Side-chain substitutions in a minibinder against the energy transducer TonB

Target, the energy transducer TonB from Sphingomonadaceae: MMKARHYYLSAIAALGALGIASPGQAADAAFEAKVVKLVTAFYSYPRSAELRQEEGRARVRIVIAGSGKPVSIELVESTGSQILDREAVRIPTKVGTYPAPPGGSAYTIIVPIRWKIS

Starting binder: SYEEFLEIFDEYLKSKGMNFDEFLKNKQDAIDFVDFMESKLENDDDYDFIDRFLEEYEKAIKANQ

Co-folded model of the target and the binder:
Amino acid sequence: MMKARHYYLSAIAALGALGIASPGQAADAAFEAKVVKLVTAFYSYPRSAELRQEEGRARVRIVIAGSGKPVSIELVESTGSQILDREAVRIPTKVGTYPAPPGGSAYTIIVPIRWKIS
Amino acid sequence: SYEEFLEIFDEYLKSKGMNFDEFLKNKQDAIDFVDFMESKLENDDDYDFIDRFLEEYEKAIKANQ
């Protein structure tokens, strides 16, 4: 009788320990997808950079308060172009207010922004 | 101001001995002017003026085709 009970508890604990995606991880992924979509909506190719065929990829760290207010926007990977780097910071700034992060506290996300001449 | 930017552009064309129609014929002249202006930039407004100028430049090229 008691052996079956201990086996069940062990199996339940093993399932929990397997790290099946928690609701918190799914909420984080959904929030990050919304942020990326908002940032992408403000994407623009600066005309002087396009004229000179300048390309690159930036990475921008955005700290979003629990209210959705952006409290920090920092370039953490340069494109190699001053014009594109300036735009990389401007794009997340143009979003204005973000969705409130899951959990109600400040949330940090790194967003890639790429410029490529097609 | 953008008006002051356009005054600089007019003086630039005079210094090169060209008019606007000649400027529109050669993309390199637009690159050269943008290089000139960007060497003088100190603030975000100046970059926005260049972007606005190039938008009108693109419209002018299309209108002449």
């Amino acid at each position: 009788m008691m052996k079956a009970r201990h086996y069940y508890l062990s199996a339940i604990a093993a399932l929990g320990a397997l790290g099946i995606a928690s609701p918190g991880q799914a909420a984080d992924a959904a929030f990050e997808a919304k942020v990326v979509k908002l940032v992408t909506a403000f994407y623009s190719y600066p005309r002087s950079a396009e004229l000179r065929q300048e390309e690159g990829r930036a990475r921008v760290r955005i700290v979003i308060a629990g209210s959705g207010k952006p409290v920090s926007i920092e370039l953490v990977e340069s494109t190699g172009s001053q014009i594109l780097d300036r735009e990389a910071v401007r794009i997340p700034t143009k979003v204005g207010t973000y969705p409130a992060p899951p959990g109600g506290s400040a949330y940090t996300i790194i967003v890639p922004i790429r410029w490529k001449i097609s | 101001s953008y008006e002051e930017f356009l005054e600089i552009f007019d003086e630039y064309l005079k210094s090169k001995g060209m008019n606007f129609d000649e400027f529109l014929k050669n993309k390199q002249d637009a690159i050269d002017f943008v290089d000139f202006m960007e060497s003088k930039l100190e603030n975000d407004d100046d970059y926005d003026f260049i972007d606005r100028f190039l938008e009108e430049y693109e419209k002018a090229i299309k209108a002449n085709q």

All structures and changes in binding described here were predicted by computation, and none was measured.

1. Introducing F36->S/E38->L was predicted to raise binding to the target. Binder E38 had formed a hydrogen bond with target S48 and a salt bridge with target R52 while resting against target I83. Leucine gave up the polar bonds and lay against both R52 and I83, suggesting that this patch accepted a nonpolar side chain. Binder V34 also gained contact with target L51, and binder D44 with target R86. Position 36 made no lasting contact in either form, although its contribution could not be separated. The variant became the parent sequence.

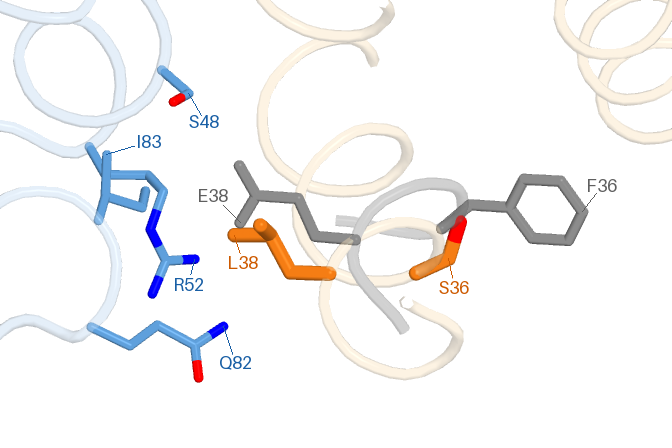
Binder mutations F36->S/E38->L with target S48, R52, Q82 and I83, showing old side chains in gray, new ones in orange and target residues in blue. Here and below, any dashes link polar atoms that lie close in one sampled model; some don't hold up in repeat predictions, and the text doesn't count them.

2. With L54->W/E58->D on the binder, predicted affinity decreased sharply relative to the parent sequence. Binder L54 had nestled against target R47, S48 and L51, and binder E58 had paired with the charge of R47. The variant could not be placed reliably on the target, so crowding by the larger tryptophan remained only a plausible explanation.

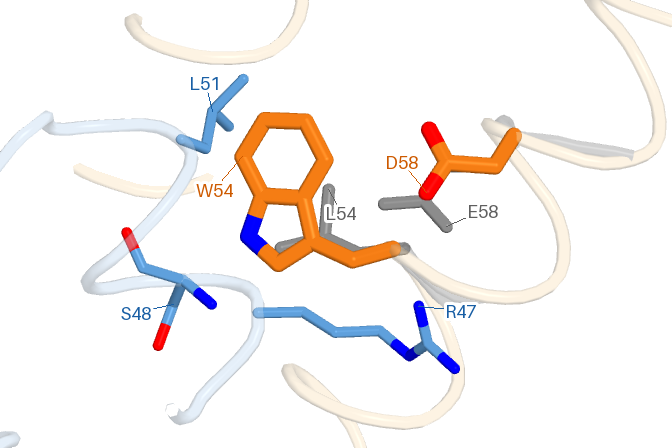
L54->W/E58->D overlaid on the parent's pose, with target R47, S48 and L51.

3. The binder bearing I50->Y/L54->Q was expected to stick to the target far worse than the parent sequence. Binder I50 had only grazed target S48, whereas binder L54 had covered target R47, S48 and L51. No dependable bound structure emerged. Tyrosine may have been too bulky, or glutamine too polar to replace the leucine, and neither was kept.

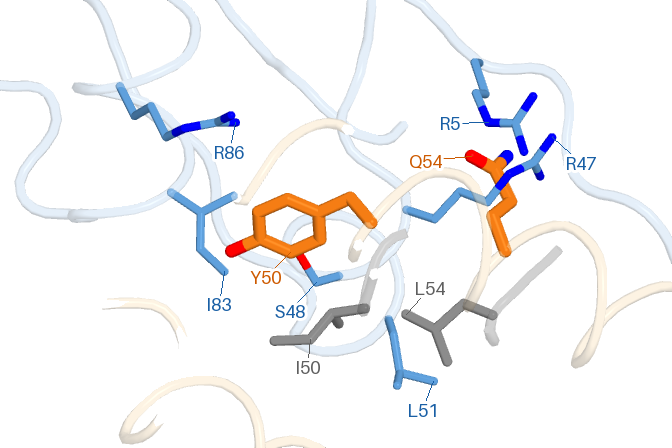
I50->Y/L54->Q overlaid on the parent's pose, with target R5, R47, S48, L51, I83 and R86.

4. Introducing D35->E/E55->W greatly lowered computed binding. In the parent sequence, binder D35 formed a salt bridge with target R52, and binder E55 leaned on target R47. The mutations lengthened one acid and replaced the other with a large neutral ring. Either could have disturbed the fit against these arginines, but the modelled complex was too uncertain to tell.

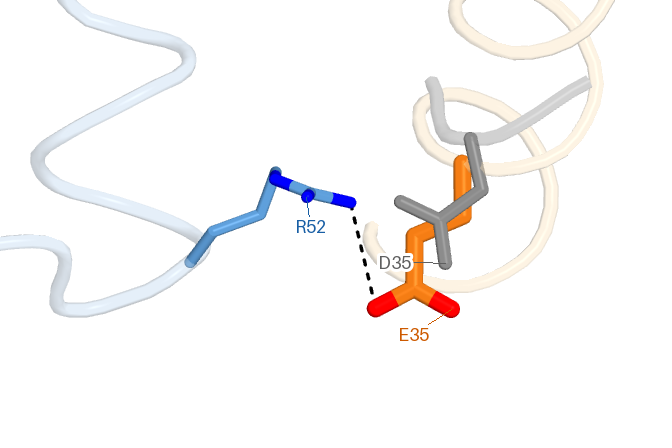
D35->E on the binder, shown with target R52.

5. For the variant D35->E/Y47->K, modelled affinity fell far below that of the parent sequence. Binder D35 had paired with target R52, and binder Y47 had lain across target I83 and R86. Lysine removed the aromatic surface and may have been repelled by R86, although the new contacts could not be established. D35->E had now appeared in two large losses without being tested alone.

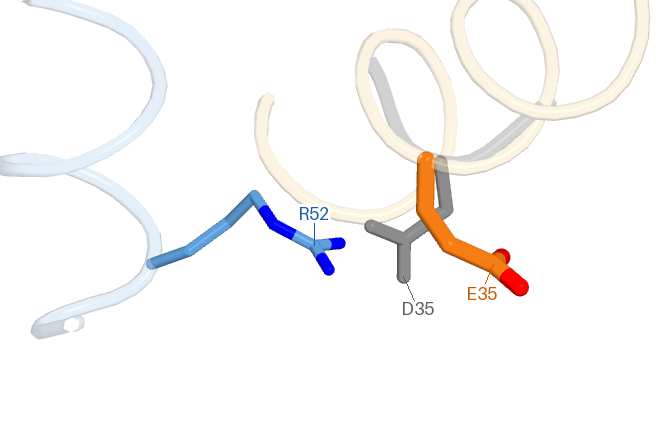
D35->E overlaid on the parent's pose, with target R52.

6. The binder bearing E7->K/L24->I/D51->E was predicted to hold the target far better than the parent sequence. Binder D51, in helix 4, had engaged target R47 through packing, a salt bridge and a hydrogen bond to its backbone. The longer glutamate lost the salt bridge but kept the rest, reached target P46, and hydrogen-bonded to the backbone and side chain of target S48. Binder positions 7 and 24, in helices 1 and 2, had no persistent target contact. The gain could not be assigned to any one mutation, and all three were carried forward.

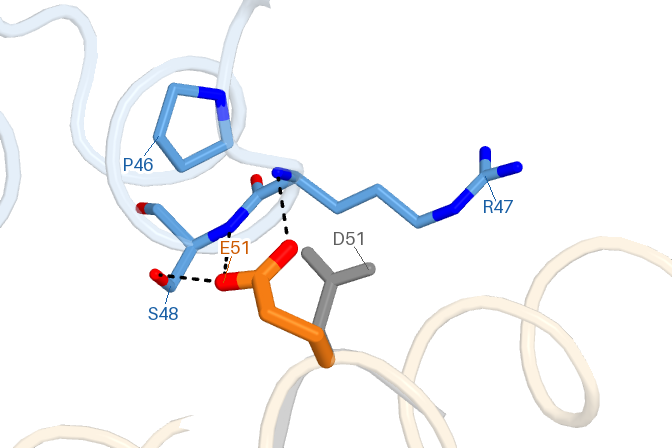
D51->E on the binder, shown with target P46, R47 and S48.

7. Introducing E58->D left predicted binding essentially intact. The shorter acid retained the salt bridge to target R47, although both it and binder E55 ceased to pack against that residue. Charge therefore seemed to matter more than reach at this end of helix 4. The parent sequence kept E58.

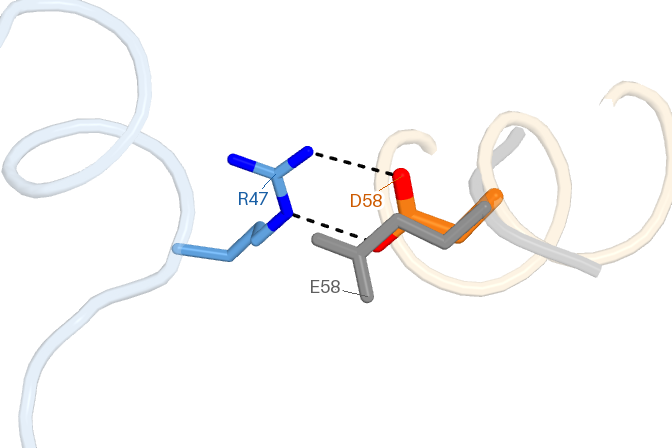
E58->D on the binder, shown with target R47.

8. With D35->W/D44->Q/E51->M on the binder, computed affinity dropped steeply. Binder D35 and D44 had formed salt bridges with target R52 and R86, respectively, and binder E51 had hydrogen-bonded to target R47 and S48. The variant had no trustworthy placement. Removing three acids from a face opposite so many arginines was a likely cause, though their separate shares were unknown.

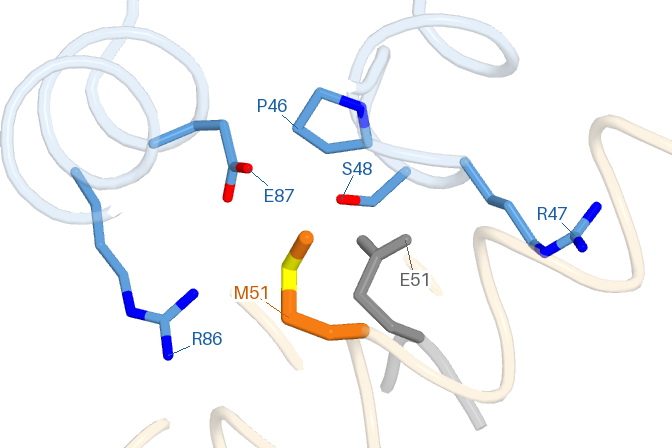
E51->M overlaid on the parent's pose, with target P46, R47, S48, R86 and E87.

9. The binder bearing L38->I/D48->Y/E58->D was expected to stick less well than the parent sequence. Binder I38 preserved the contacts with target R52 and I83, and binder D58 those with target R47, although binder E55 lost its hold on R47. Binder D48 had formed salt bridges with target R86 and R90, which tyrosine merely brushed. Since E58->D alone had been neutral, the lost charge pairing was a reasonable suspect, but a cost from isoleucine could not be excluded.

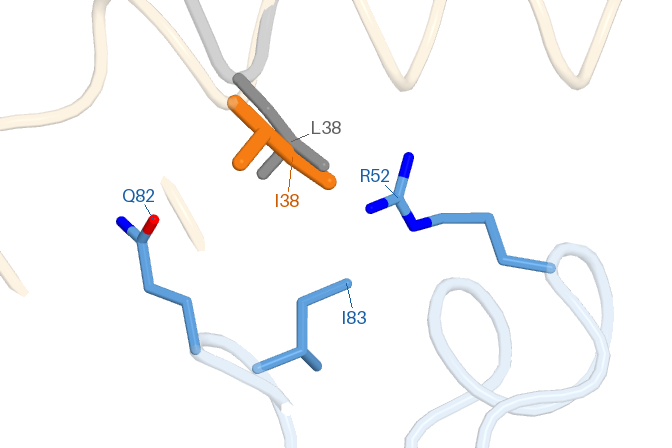
L38->I on the binder, shown with target R52, Q82 and I83.

10. Introducing I50->L raised predicted binding. Isoleucine had scarcely reached target S48, whereas leucine, which branches farther from the backbone, settled against it. Binder V34 gained contact with target R52, binder L38 a backbone hydrogen bond with target Q82, and binder D44 packing against target R90. In exchange, binder L38 left target R52, binder L54 left target L51, and binder D48 lost its salt bridge to target R86. The change in shape appeared to reseat the interface favorably, and this variant became the parent sequence.

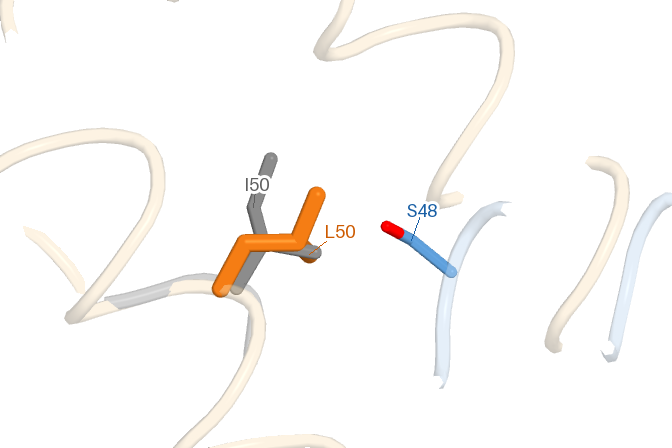
I50->L on the binder, shown with target S48.

11. For the variant E51->D, modelled affinity roughly matched that of the parent sequence. Aspartate surrendered the contacts with target P46 and S48 but recovered the salt bridge to target R47, apparently an even trade. This cast doubt on glutamate as the sole source of the large gain in round 6, which the contacts left unexplained. Binder E51 was retained.

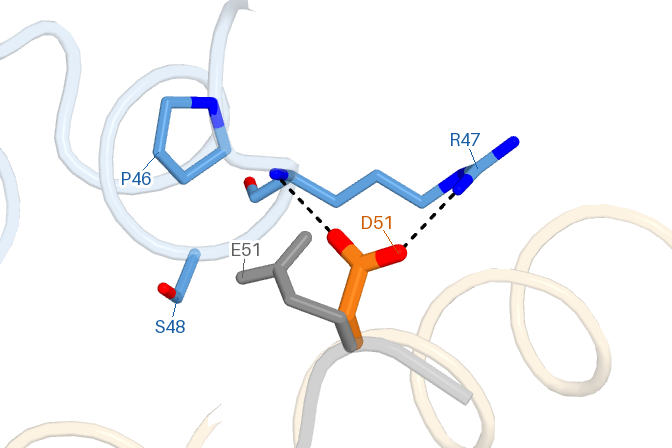
E51->D on the binder, shown with target P46, R47 and S48.

12. The binder bearing A30->S/D35->Q/E58->R was predicted to bind far more weakly than the parent sequence. Binder A30 had made only glancing contact with target L51, while binder D35 and E58 had paired with target R52 and R47, respectively. Neutralizing one acid and reversing the charge of the other probably weakened the attraction, but no reliable complex was available to confirm this.

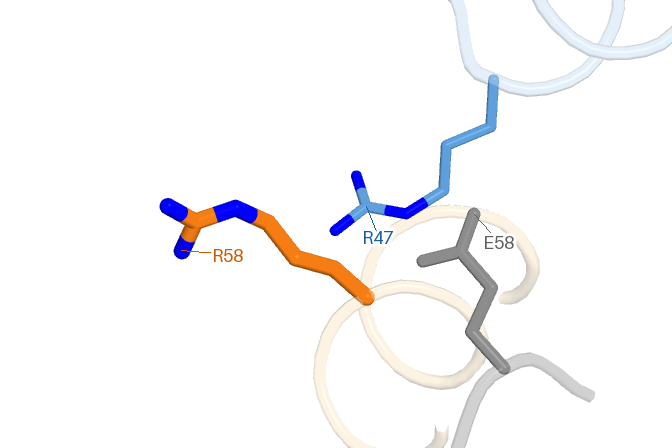
E58->R overlaid on the parent's pose, with target R47.

13. Introducing L38->T/E42->W lowered computed binding by a wide margin. Binder L38 had rested on target I83 and made a backbone hydrogen bond with target Q82, and threonine exchanged these for a hydrogen bond to target R52. In the binder's loop, E42 had skimmed target R86, whereas tryptophan found no stable partner. Binder D44 also lost target R90, while binder D48 regained its salt bridge to target R86. Uncovering I83 may have contributed, although the two mutations were not separated.

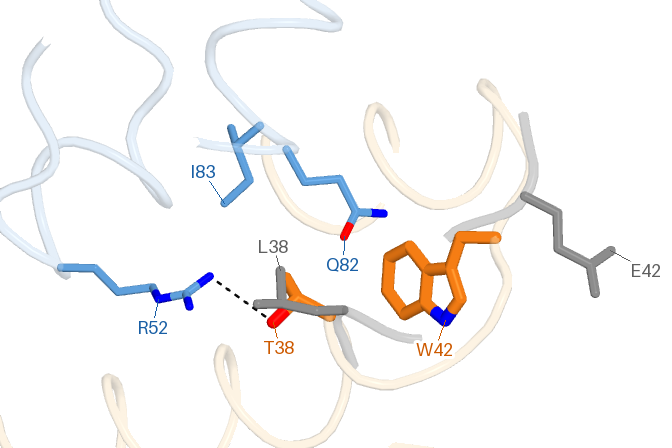
L38->T/E42->W on the binder, shown with target R52, Q82 and I83.

14. With L38->D on the binder, predicted affinity decreased relative to the parent sequence. Aspartate kept the backbone bond with target Q82 and added a salt bridge to target R52, but no longer covered target I83. Binder D48 and E51 gained salt bridges to target R86 and R47, and binder Y47 packed against Q82, while binder D44 again lost target R90. The added contacts seemed not to repay these losses, supporting a preference for nonpolar packing at position 38.

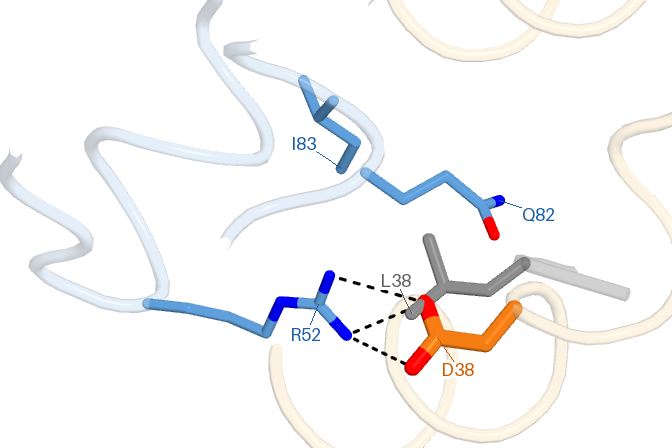
L38->D on the binder, shown with target R52, Q82 and I83.

15. The binder bearing V34->L was expected to stick worse than the parent sequence. Valine, in helix 3, had touched only target R52, whereas leucine also reached target S48 and L51. The broader contact did not explain the loss, though the larger side chain may have fitted with some strain.

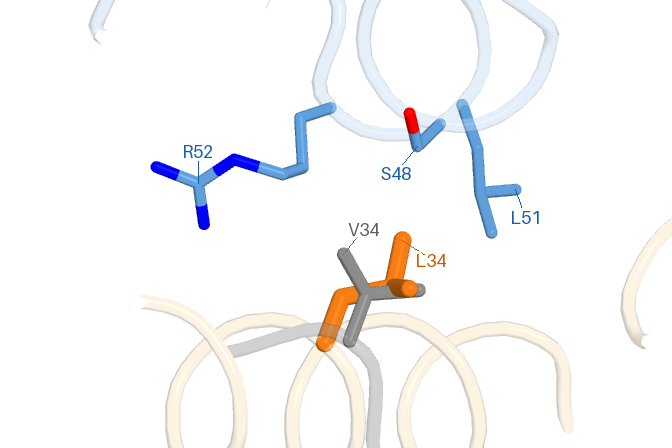
V34->L on the binder, shown with target S48, L51 and R52.

16. Introducing Y47->M/L50->Y/E58->L was predicted to lower binding severely. Binder Y47 had hydrogen-bonded to target Q82 and lain on target I83 and R86, binder L50 had fitted against target S48, and binder E58 had paired with target R47. The variant's position on the target was unresolved. Tyrosine at position 50 accompanied a large loss, as in round 3, but the missing ring at 47 or charge at 58 could equally have been responsible.

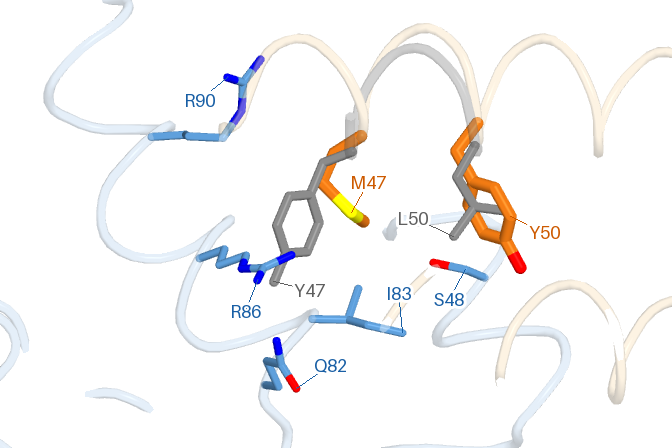
Y47->M/L50->Y on the binder, shown with target S48, Q82, I83, R86 and R90.

17. For the variant E51->K, computed affinity fell far below that of the parent sequence. Glutamate had packed against target P46 and R47 and hydrogen-bonded to the backbone of target R47 and S48, at the start of a helix, where exposed amide groups generally favor an acid. No convincing bound arrangement was found for lysine, which cannot accept such bonds through its charged amine and was probably repelled by R47.

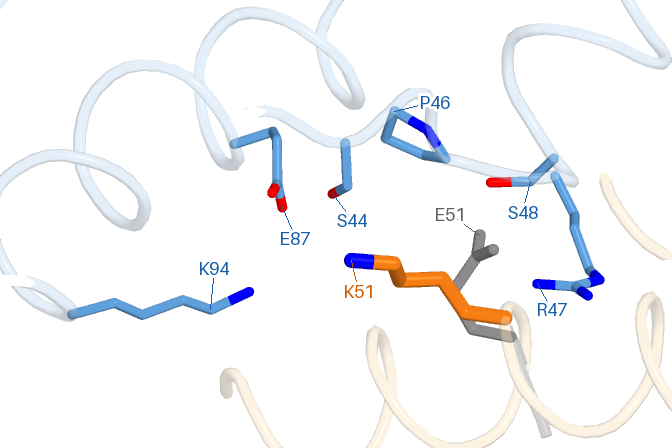
E51->K overlaid on the parent's pose, with target S44, P46, R47, S48, E87 and K94.

The best design overall was that of round 10, which carried E7->K/L24->I/F36->S/E38->L/I50->L/D51->E. Its interface was modelled with confidence, and it was predicted to bind far better than the starting binder.

Final binder: SYEEFLKIFDEYLKSKGMNFDEFIKNKQDAIDFVDSMLSKLENDDDYDFLERFLEEYEKAIKANQ

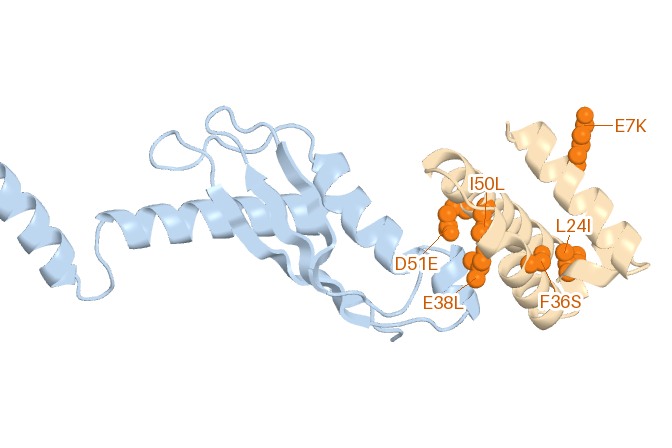
The whole final complex, with the target in pale blue, the binder in pale orange and side chains that differ from the start as orange spheres.

Taken together, the predictions favored an acidic face on binder helices 3 and 4, matched to the target's arginines. Binder D35 met target R52, binder D44 and D48 served target R86 and R90, and the acids at binder positions 51 and 58 met target R47. At those last two positions, aspartate and glutamate performed about equally. Among the charges, the predictions favored leucine at binder position 38, against target I83, and at position 50, against target S48. Binder V34 was preferred to leucine. Binder Y47 and L54 supplied further packing, though they were only replaced alongside other residues, and binder K27 and I31, which covered target L51, were never varied.

The clearest changes to avoid, each predicted to weaken binding on its own, were lysine at binder position 51, aspartate at 38 and leucine at 34. Combined mutations also argued, less directly, against removing interface acids or placing large aromatic rings at binder positions 50, 54 and 55. Additional contacts, even salt bridges, did not by themselves improve predicted binding.